# Reading a Nanobody Interface on a DUF2867 Domain, One Substitution at a Time

The surface in play is a face built mostly from neighboring β-strands. Acidic side chains stud it, with tyrosines, small greasy residues and a lone arginine between them, and a glycine-rich stretch lies along one side. A binder here meets negative charge, flat rings and exposed backbone all at once.

The target is a DUF2867 domain-containing protein from Actinomycetota, and the binder is a nanobody, a single antibody domain that usually grips through three loops, CDR1, CDR2 and CDR3. Every structure and every outcome below is a model's prediction, not a measurement, and experiments could disagree.

Target sequence: MEQLSYIDEHVIRIDAPPSRVWDGLRHYVDGFLRSAEHNALGFLLGARPRAGFAIGGVDPEMQLTLTGQHRFSRYELVFELAEARDGGTQLRAQTYADFPGLRGRIYRALVIGTRGHVVATNHILHSVKRQIVGKH

Starting binder sequence: DVQLVESGGGVVQPGGSLRLSCVASGYTVSDSSQGWYRQAPGKEREKVAHIFRSGTPDYADSAKGRFTISRDESKNTVYLQMNSLRPEDTAAYYCRAYIVSLSEYYWGQGTLVTVSS

Predicted structure:
């Protein structure tokens, strides 16, 4: 199995214990995967699974892994939950990917170089936080 | 091939200290998360400590304030420093890693810790 390279990570703090953050994360991801099955961009990229991600690994209240691939990239998105000193939770999203061949390298430049994945990742983190602690 | 080899277990008196080591091969410890788990006879395996890829530690209530998890990237090794040991810490201790590139969990074979007078 070819190794995926670490790309980056993003973190937010949520004022709730890991068990509540975990439930919110699972709820958000399950909904996201259902709606993403109809994503035209994923279809055009040849995403497998069709939703763009499948759940790869589950370590309740600690880690959730999403995996996927398409024409230009293989990738994993790893969510880590750590208890903060003040009783809240640090939710980290870590991106791993490879971009095989020349087409993959061009795609990487367009996606990573424009920071599109940063915007998407932070949107996920913020959406989970809104579900748990309210609209702030 | 991914392997995790634990060492450092032994017999120690209450109040004593031990440092467990988990030497990893087949992957780089800084690219993944690792943890220490323990299982006493007749009990379920339970988390003791976890270190996320970021380096952030997480501890079970039974370990807080007494145990410290850490990594040494140069030796590709994960440690568990156990202080103020009690008889109830007696168990087999296992290293676990989640290898992101393989999307799999791996376990070591364990090292025995016995705390008795």
């Amino acid at each position: 199995m070819e190794q995926l390279s670490y790309i980056d990570e993003h973190v937010i703090r949520i004022d709730a214990p890991p068990s509540r953050v975990w439930d919110g994360l699972r709820h958000y991801v399950d909904g996201f995967l259902r709606s993403a099955e109809h994503n035209a961009l994923g279809f055009l990229l040849g995403a497998r699974p069709r939703a763009g991600f499948a759940i790869g690994g589950v370590d309740p209240e600690m880690q959730l892994t999403l995996t996927g691939q398409h024409r230009f990239s293989r990738y994993e998105l790893v969510f880590e939950l750590a208890e903060a000193r003040d009783g809240g939770t640090q939710l980290r999203a870590q991106t791993y990917a490879d971009f095989p061949g020349l087409r993959g390298r061009i795609y990487r430049a367009l996606v990573i170089g424009t920071r599109g994945h940063v915007v998407a990742t932070n949107h996920i983190l913020h959406s989970v936080k809104r579900q748990i602690v309210g609209k702030h | 091939d991914v392997q995790l080899v634990e060492s450092g277990g032994g017999v120690v008196q209450p109040g004593g200290s031990l440092r467990l080591s988990c030497v990893a091969s087949g992957y780089t410890v800084s690219d993944s998360s690792q943890g220490w788990y323990r299982q006493a006879p007749g009990k379920e395996r339970e988390k003791v400590a976890h270190i996320f890829r970021s380096g952030t530690p997480d501890y079970a209530d039974s370990a807080k304030g007494r145990f410290t998890i850490s990594r040494d990237e140069s030796k590709n090794t994960v440690y568990l420093q156990m202080n103020s040991l009690r008889p109830e810490d007696t168990a087999a201790y296992y290293c676990r890693a989640y290898i992101v590139s393989l999307s799999e969990y791996y376990w070591g074979q364990g090292t025995l810790v016995t705390v008795s007078s």

Residues are numbered straight along each chain, not by an antibody scheme. On the target, the acids include E9, D59, E76, E80 and E83, the tyrosines are Y6 and Y96, and the glycine-rich stretch runs from G56 to D59. The starting binder has no reliable modelled pose, so it is the current lead without a trustworthy contact map. Each mutant is compared with the current lead, and its substitutions are kept only if it is predicted to do better.

## H50V with F52W

Quick sanity check on H50V plus F52W, both in the binder's CDR2: gain, loss or wash? A predicted loss, so the starting binder stays the current lead. H50V swaps a polar ring for a small greasy side chain, while F52W swaps one aromatic for a bulkier one. Neither the old nor the new side chains have a dependable placement, so the contacts cannot explain the drop, and the pair cannot be split.

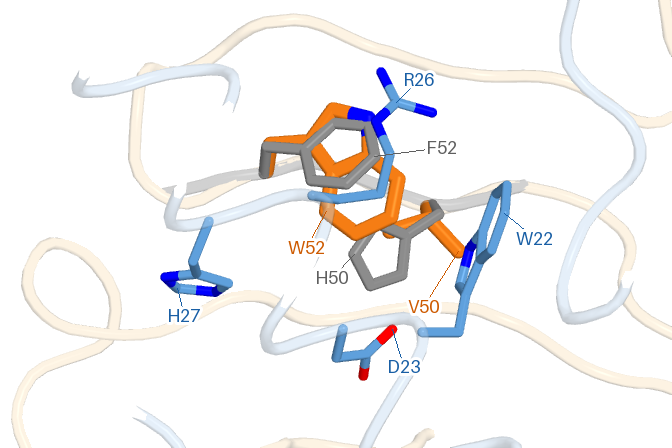
Close-up of H50V and F52W, with the old side chains in gray, the new ones in orange and target residues W22, D23, R26 and H27 in blue. In every panel, a dashed line is a polar contact in that particular model; the text follows the consensus of the predictions, so the two can differ.

## V100P

Is predicted binding diminished in the V100P mutant? Yes, diminished, and V100 stays. This position is in CDR3, the loop that varies most between nanobodies. Proline stiffens the backbone and cannot offer a backbone NH, so it can reshape a loop as well as change a side chain. That is a plausible cause here, but with no firm pose before or after, it remains a guess.

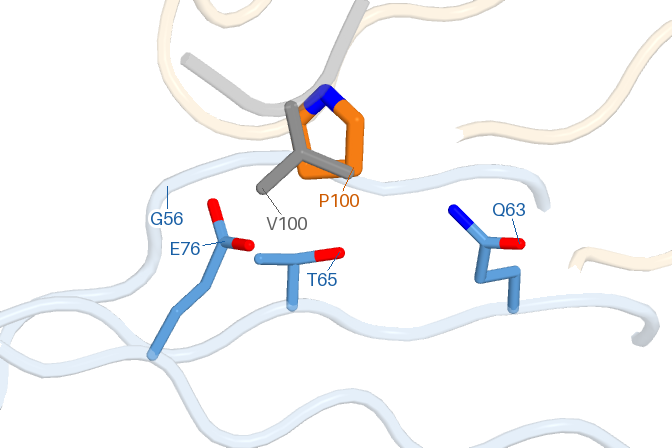
Close-up of V100P, with target residues G56, Q63, T65 and E76.

## D31E with R96T

What is the impact of D31E in CDR1 and R96T in CDR3 on binding strength? It is predicted to decrease, and neither substitution is kept. D31E keeps the negative charge on a longer arm; R96T removes a positive charge. Against an acid-rich surface, losing an arginine could well hurt, but the poses are too uncertain to show it, and the two changes come together.

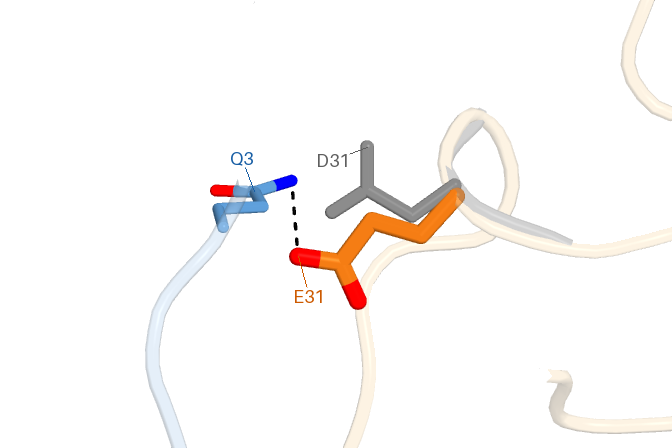
Close-up of D31E, with target residue Q3.

## S54N

Is the S54N mutant a stronger or weaker binder than the current lead? Weaker, by prediction, so S54 remains. The substitution, in CDR2, replaces a small hydroxyl side chain with a larger amide. Both are polar and uncharged, so size is the main difference. With no settled pose for either version, the contacts give no reason for the loss.

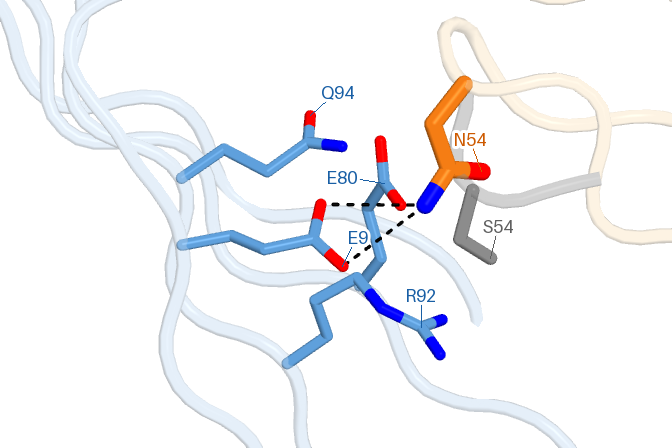
Close-up of S54N, with target residues E9, E80, R92 and Q94.

## D31T with S103N

Suppose you are deciding whether to order the mutant carrying D31T in CDR1 and S103N in CDR3. Does it bind better or worse than the current lead? Better, according to the model, and both substitutions carry forward into a new lead.

The pose also becomes clear enough to read. The N103 side chain hydrogen-bonds to the backbone of the target's V58, while T31 only grazes the target's Q3. Asparagine's amide suits exposed backbone, so N103 is the more visible contributor. Still, the two arrive together, and D31T may help in ways the contacts don't show.

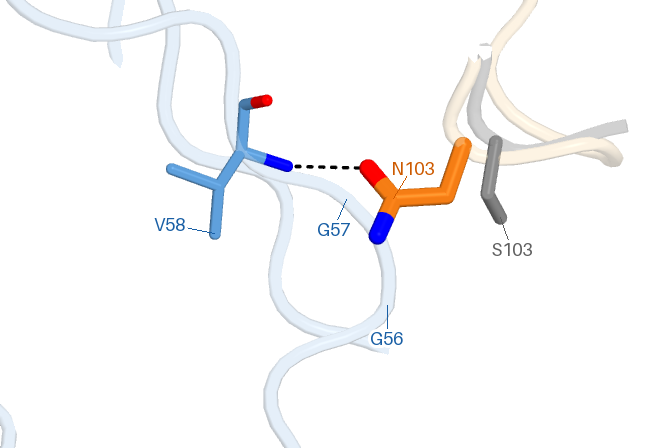
Close-up of S103N, with target residues G56, G57 and V58.

## F52P with S54T

Quick question: do F52P and S54T, both in CDR2, make the binder bind better? No, the prediction is much worse, and the current lead keeps F52 and S54.

In that lead, F52 lies against the target's E80, L81 and A82, and S54 sits lightly beside E9, E80 and Q94. In the mutant, neither position has a pose worth trusting. Trading a broad aromatic ring for a compact proline probably costs contact area, but S54T changes at the same time, so the blame can't be divided.

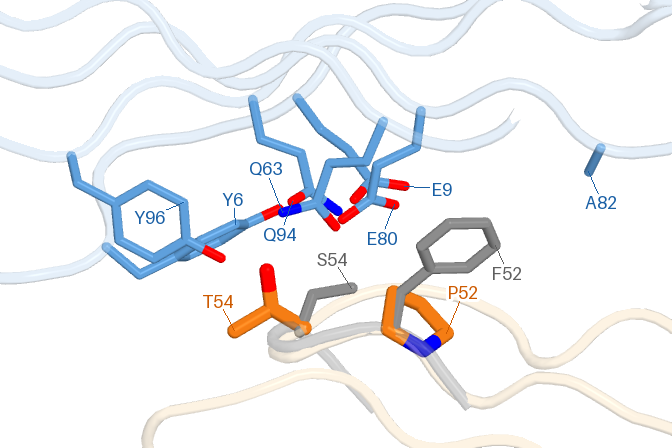
Close-up of F52P and S54T, with target residues Y6, E9, Q63, E80, A82, Q94 and Y96.

## D58H

Sanity check on D58H, also in CDR2: gain, loss or wash? A loss, the model expects, and D58 stays. In the current lead, the D58 side chain hydrogen-bonds to the backbone of the target's E83 and rests on A82. With histidine, the modelled pose is no longer dependable. The likely reason is that a bulkier ring does not replace the small acid's hydrogen bond.

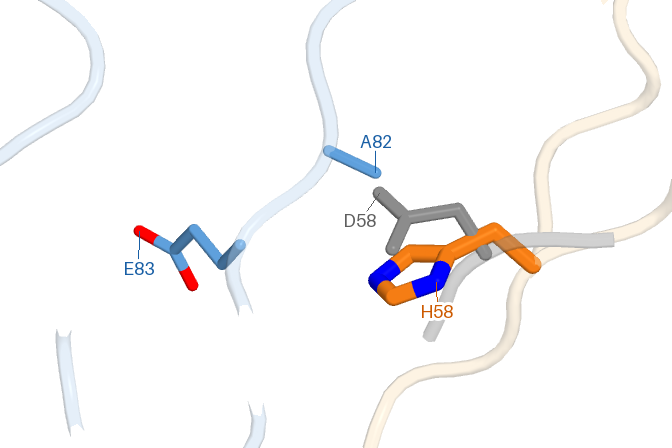
Close-up of D58H, with target residues A82 and E83.

## F52I

Is predicted binding to the target diminished in the F52I mutant? Yes, and by a wide margin, so F52 is retained. This substitution tests the CDR2 position alone. Phenylalanine covers the target's E80, L81 and A82; with isoleucine, the model no longer settles on a clear arrangement. Isoleucine is just as greasy but has no flat ring, which suggests that greasiness alone does not suffice here.

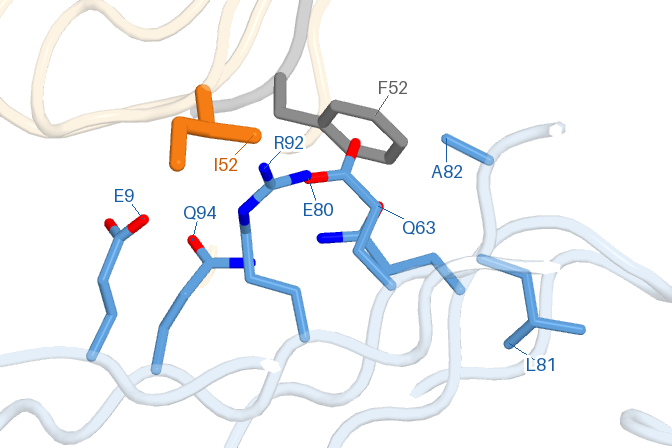
Close-up of F52I, with target residues E9, Q63, E80, L81, A82, R92 and Q94.

## F52L

What does F52L do to the strength of binding? It is predicted to decrease, though less drastically than the heaviest losses, and F52 stays once more. The old contacts are the same: the ring over E80, L81 and A82 of the target. Leucine is flexible and greasy but, like isoleucine, not aromatic, and its pose is not reliable either. The inference is the same: this spot appears to want a ring.

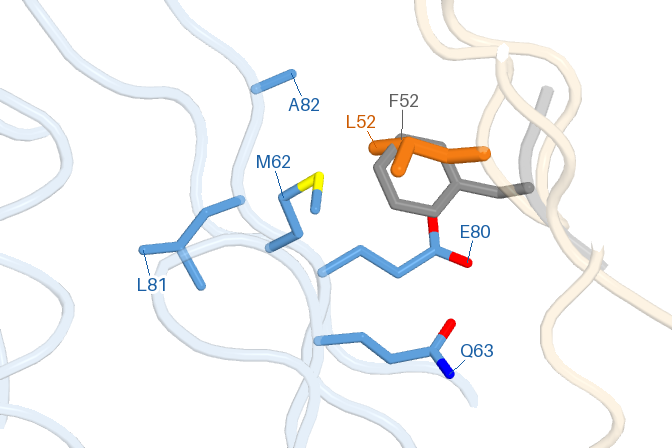
Close-up of F52L, with target residues M62, Q63, E80, L81 and A82.

## Y98F

Is the Y98F mutant a stronger or weaker binder than the current lead? Stronger, by prediction, and F98 joins the lead.

This CDR3 substitution removes only a hydroxyl. Y98 packs against the target's G57, V58 and D59 and hydrogen-bonds to the backbone of V58; F98 keeps the packing and gives up that bond. Elsewhere, the backbone of the binder's S54 gains a hydrogen bond to E80. The ring seems to matter more than the hydroxyl, perhaps because a polar group pays a price for leaving water.

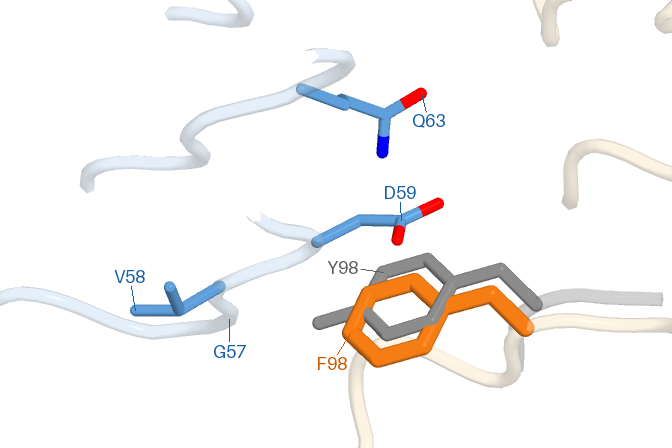
Close-up of Y98F, with target residues G57, V58, D59 and Q63.

## R53K

Would ordering the R53K mutant get you a better or worse binder than the current lead? Neither; it is predicted to be about the same, so R53 stays by default. In CDR2, R53 forms a salt bridge with the target's E76 and packs on Y96. K53 does both as well. Since lysine keeps the positive charge and the long reach, the even result makes chemical sense.

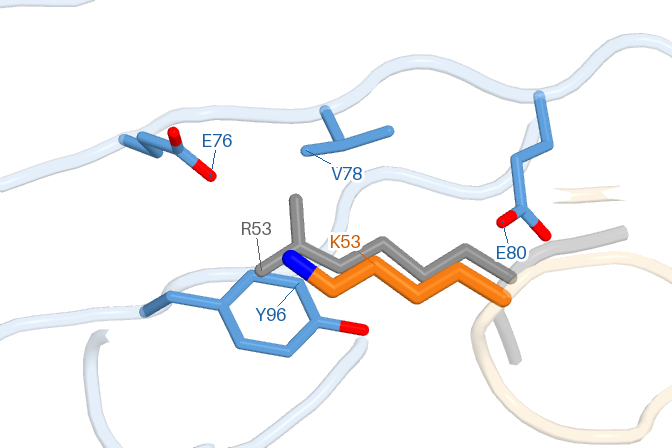
Close-up of R53K, with target residues E76, V78, E80 and Y96.

## F52Y with S54E

Do F52Y and S54E, two CDR2 substitutions, make the binder bind better? No, much worse, the model says, and neither is adopted.

F52 in the current lead packs on the target's M62, E80, L81 and A82. S54 hydrogen-bonds to E80 through both its backbone and its side chain. Both positions lose their confident placement in the mutant. A glutamate at 54 would bring negative charge toward E80 and E9, so repulsion is a fair suspicion. F52Y, which adds a hydroxyl to the ring, may share the blame.

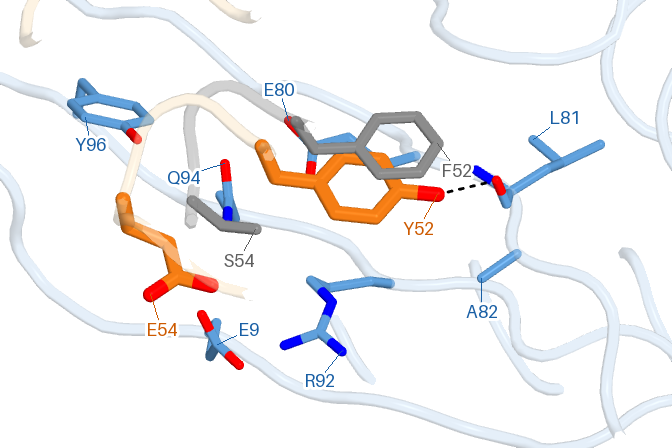
Close-up of F52Y and S54E, with target residues E9, E80, L81, A82, R92, Q94 and Y96.

## T56V

Check T56V in CDR2: gain, loss or wash? A wash, by prediction, and T56 remains in the lead. Threonine hydrogen-bonds to the target's R92; valine, nearly the same size but without the hydroxyl, packs against R92 instead. One modest contact replaces another, which probably explains the balance.

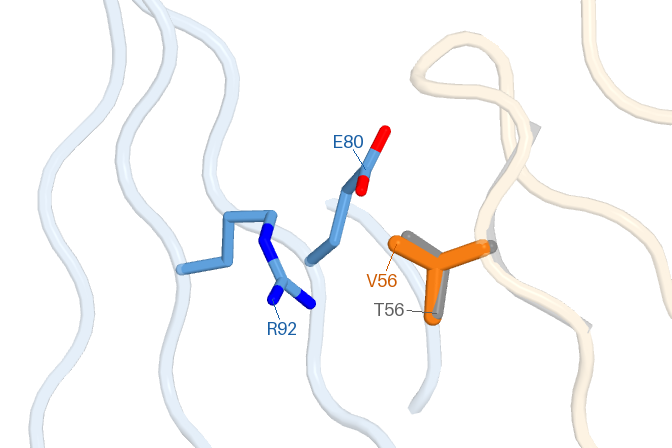
Close-up of T56V, with target residues E80 and R92.

## T56Y

Is predicted binding diminished in the T56Y mutant? No, it is enhanced, and Y56 enters the current lead. The threonine's hydrogen bond to R92 goes, but the tyrosine packs on the target's A82 and R92 and hydrogen-bonds to Q90. Nearby, the binder's S54 gains a hydrogen bond to Q94. A large ring with a polar tip probably covers more of this mixed surface than threonine can.

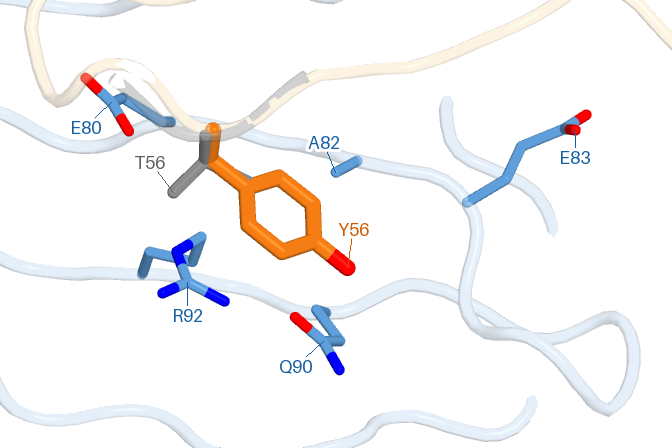
Close-up of T56Y, with target residues E80, A82, E83, Q90 and R92.

## F52L with D58E

How do F52L and D58E, both in CDR2, affect binding strength together? It is predicted to fall sharply, and the lead is unchanged.

F52 packs on the target's M62, E80, L81 and A82. D58 rests on A82 and hydrogen-bonds to the backbone of E83, despite sitting near that residue's like charge. Neither replacement has a trustworthy pose. Losing the ring at 52 is a likely part of the problem, as F52L alone is also predicted to weaken binding. How much the longer acid at 58 adds is unclear.

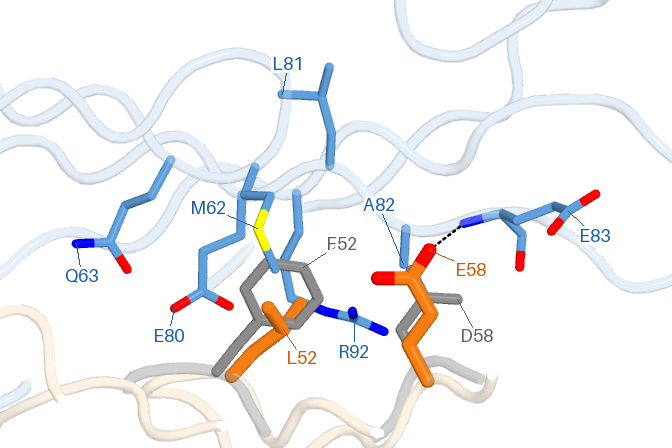
Close-up of F52L and D58E, with target residues M62, Q63, E80, L81, A82, E83 and R92.

## S54R

Is the S54R mutant stronger or weaker than the current lead? Stronger, the model predicts, and R54 is carried forward.

This CDR2 change gives up S54's hydrogen bonds to the target's E80 and Q94. In return, R54 packs on Y6, Q94 and Y96. The neighbors shift too: the binder's Y56 leaves A82 and Q90 to pack on and hydrogen-bond to E9, and F52 loses its contact with L81. A plausible reason for the gain is that a long, positive side chain can lie against tyrosine rings that serine is too short to cover.

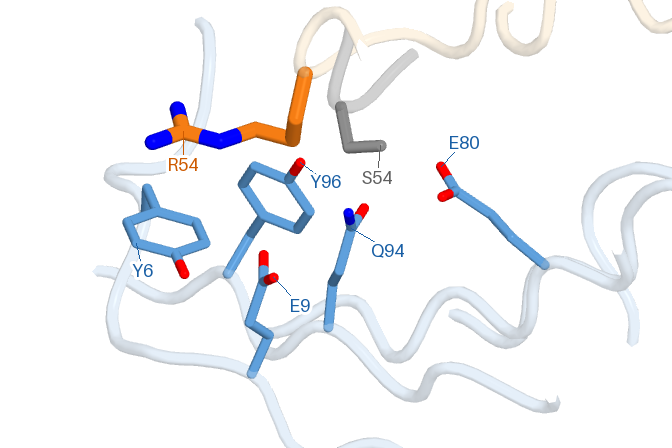
Close-up of S54R, with target residues Y6, E9, E80, Q94 and Y96.

## R54I

If the R54I mutant were up for ordering, would you expect better or worse binding than the current lead? Much worse, by prediction, so R54 stays. The arginine's packing on the target's Y6, Q94 and Y96 has no dependable counterpart once isoleucine takes its place. Isoleucine is shorter and uncharged, and losing reach and positive charge together near an acidic surface likely explains the fall.

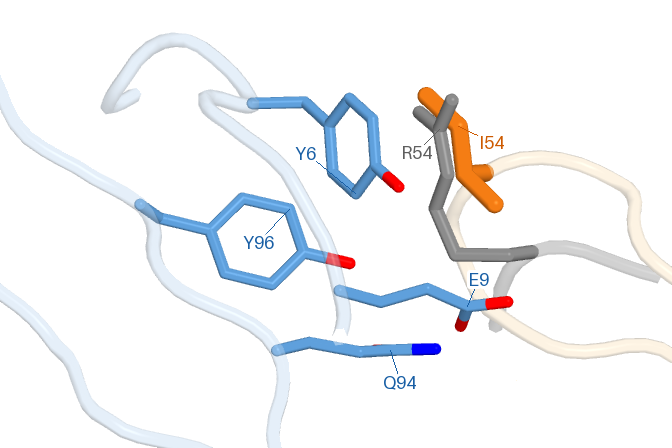
Close-up of R54I, with target residues Y6, E9, Q94 and Y96.

## F98Y with Y105N

Do F98Y and Y105N, both in CDR3, make the binder bind better? No, predicted binding stays about the same, and the lead keeps F98 and Y105.

Y98 regains the hydrogen bond to the backbone of the target's V58 and still packs on V58 and D59, but no longer on G57. N105 gives up more: Y105's hydrogen bonds to the V58 backbone and to D59, and its packing on D59, shrink to a glancing touch on D59. One change may offset the other, but the pair can't show that.

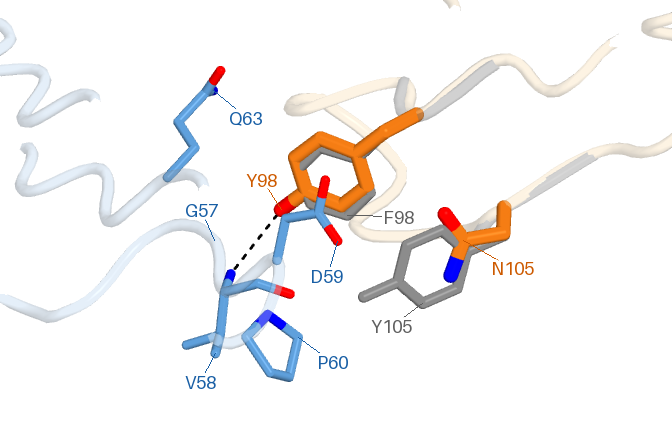
Close-up of F98Y and Y105N, with target residues G57, V58, D59, P60 and Q63.

## The Best Design

The best design is the lead that carries D31T, S103N, Y98F, T56Y and S54R. It is predicted to bind far better than the starting binder, with moderate confidence in its modelled interface.

Final binder sequence: DVQLVESGGGVVQPGGSLRLSCVASGYTVSTSSQGWYRQAPGKEREKVAHIFRRGYPDYADSAKGRFTISRDESKNTVYLQMNSLRPEDTAAYYCRAFIVSLNEYYWGQGTLVTVSS

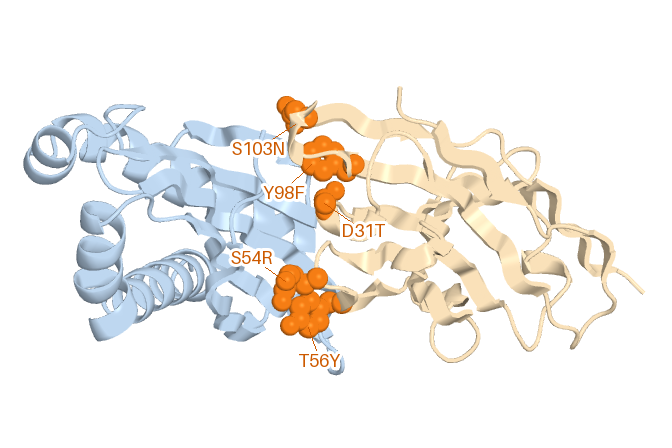
The whole final complex, with the target in pale blue, the binder in pale orange and the side chains that differ from the start as orange spheres.

## What This Target Wants from a Binder

The predictions favor a CDR2 that does most of the gripping. Position 52 wants phenylalanine: isoleucine and leucine each lose on their own, while tryptophan, tyrosine and proline lose only in company, so their share is unsettled. Position 53 wants a long positive side chain to pair with the target's E76, and arginine and lysine serve equally well.

Position 54 favors arginine, lying along Y6 and Y96. Isoleucine is a poor replacement, asparagine does not improve on the original serine, and glutamate looks risky, though it was tried only alongside F52Y. Position 56 rewards a tyrosine, whereas threonine and valine are about equal. Position 58 favors aspartate for the backbone of E83; histidine loses, and the case against glutamate is clouded by F52L.

CDR3 covers the G57 to D59 stretch. An aromatic ring at 98 suits it, with phenylalanine preferred over tyrosine in the one clean comparison. N103 and Y105 reach the V58 backbone, but neither has been tested alone. V100 packs on T65 in the final model, and proline there is predicted to hurt. R96 forms a salt bridge with D59, which makes its positive charge worth keeping, although its removal was tried only together with D31E.

The broad lesson is to match positive charge to the acids, rings to the flat patches and polar side chains to exposed backbone. What the predictions warn against is swapping the ring at 52 for a branched greasy side chain, or giving up the long positive one at 54. Added negative charge also deserves caution: the binder's D61 already sits near E83's like charge, and no substitution there has been tested.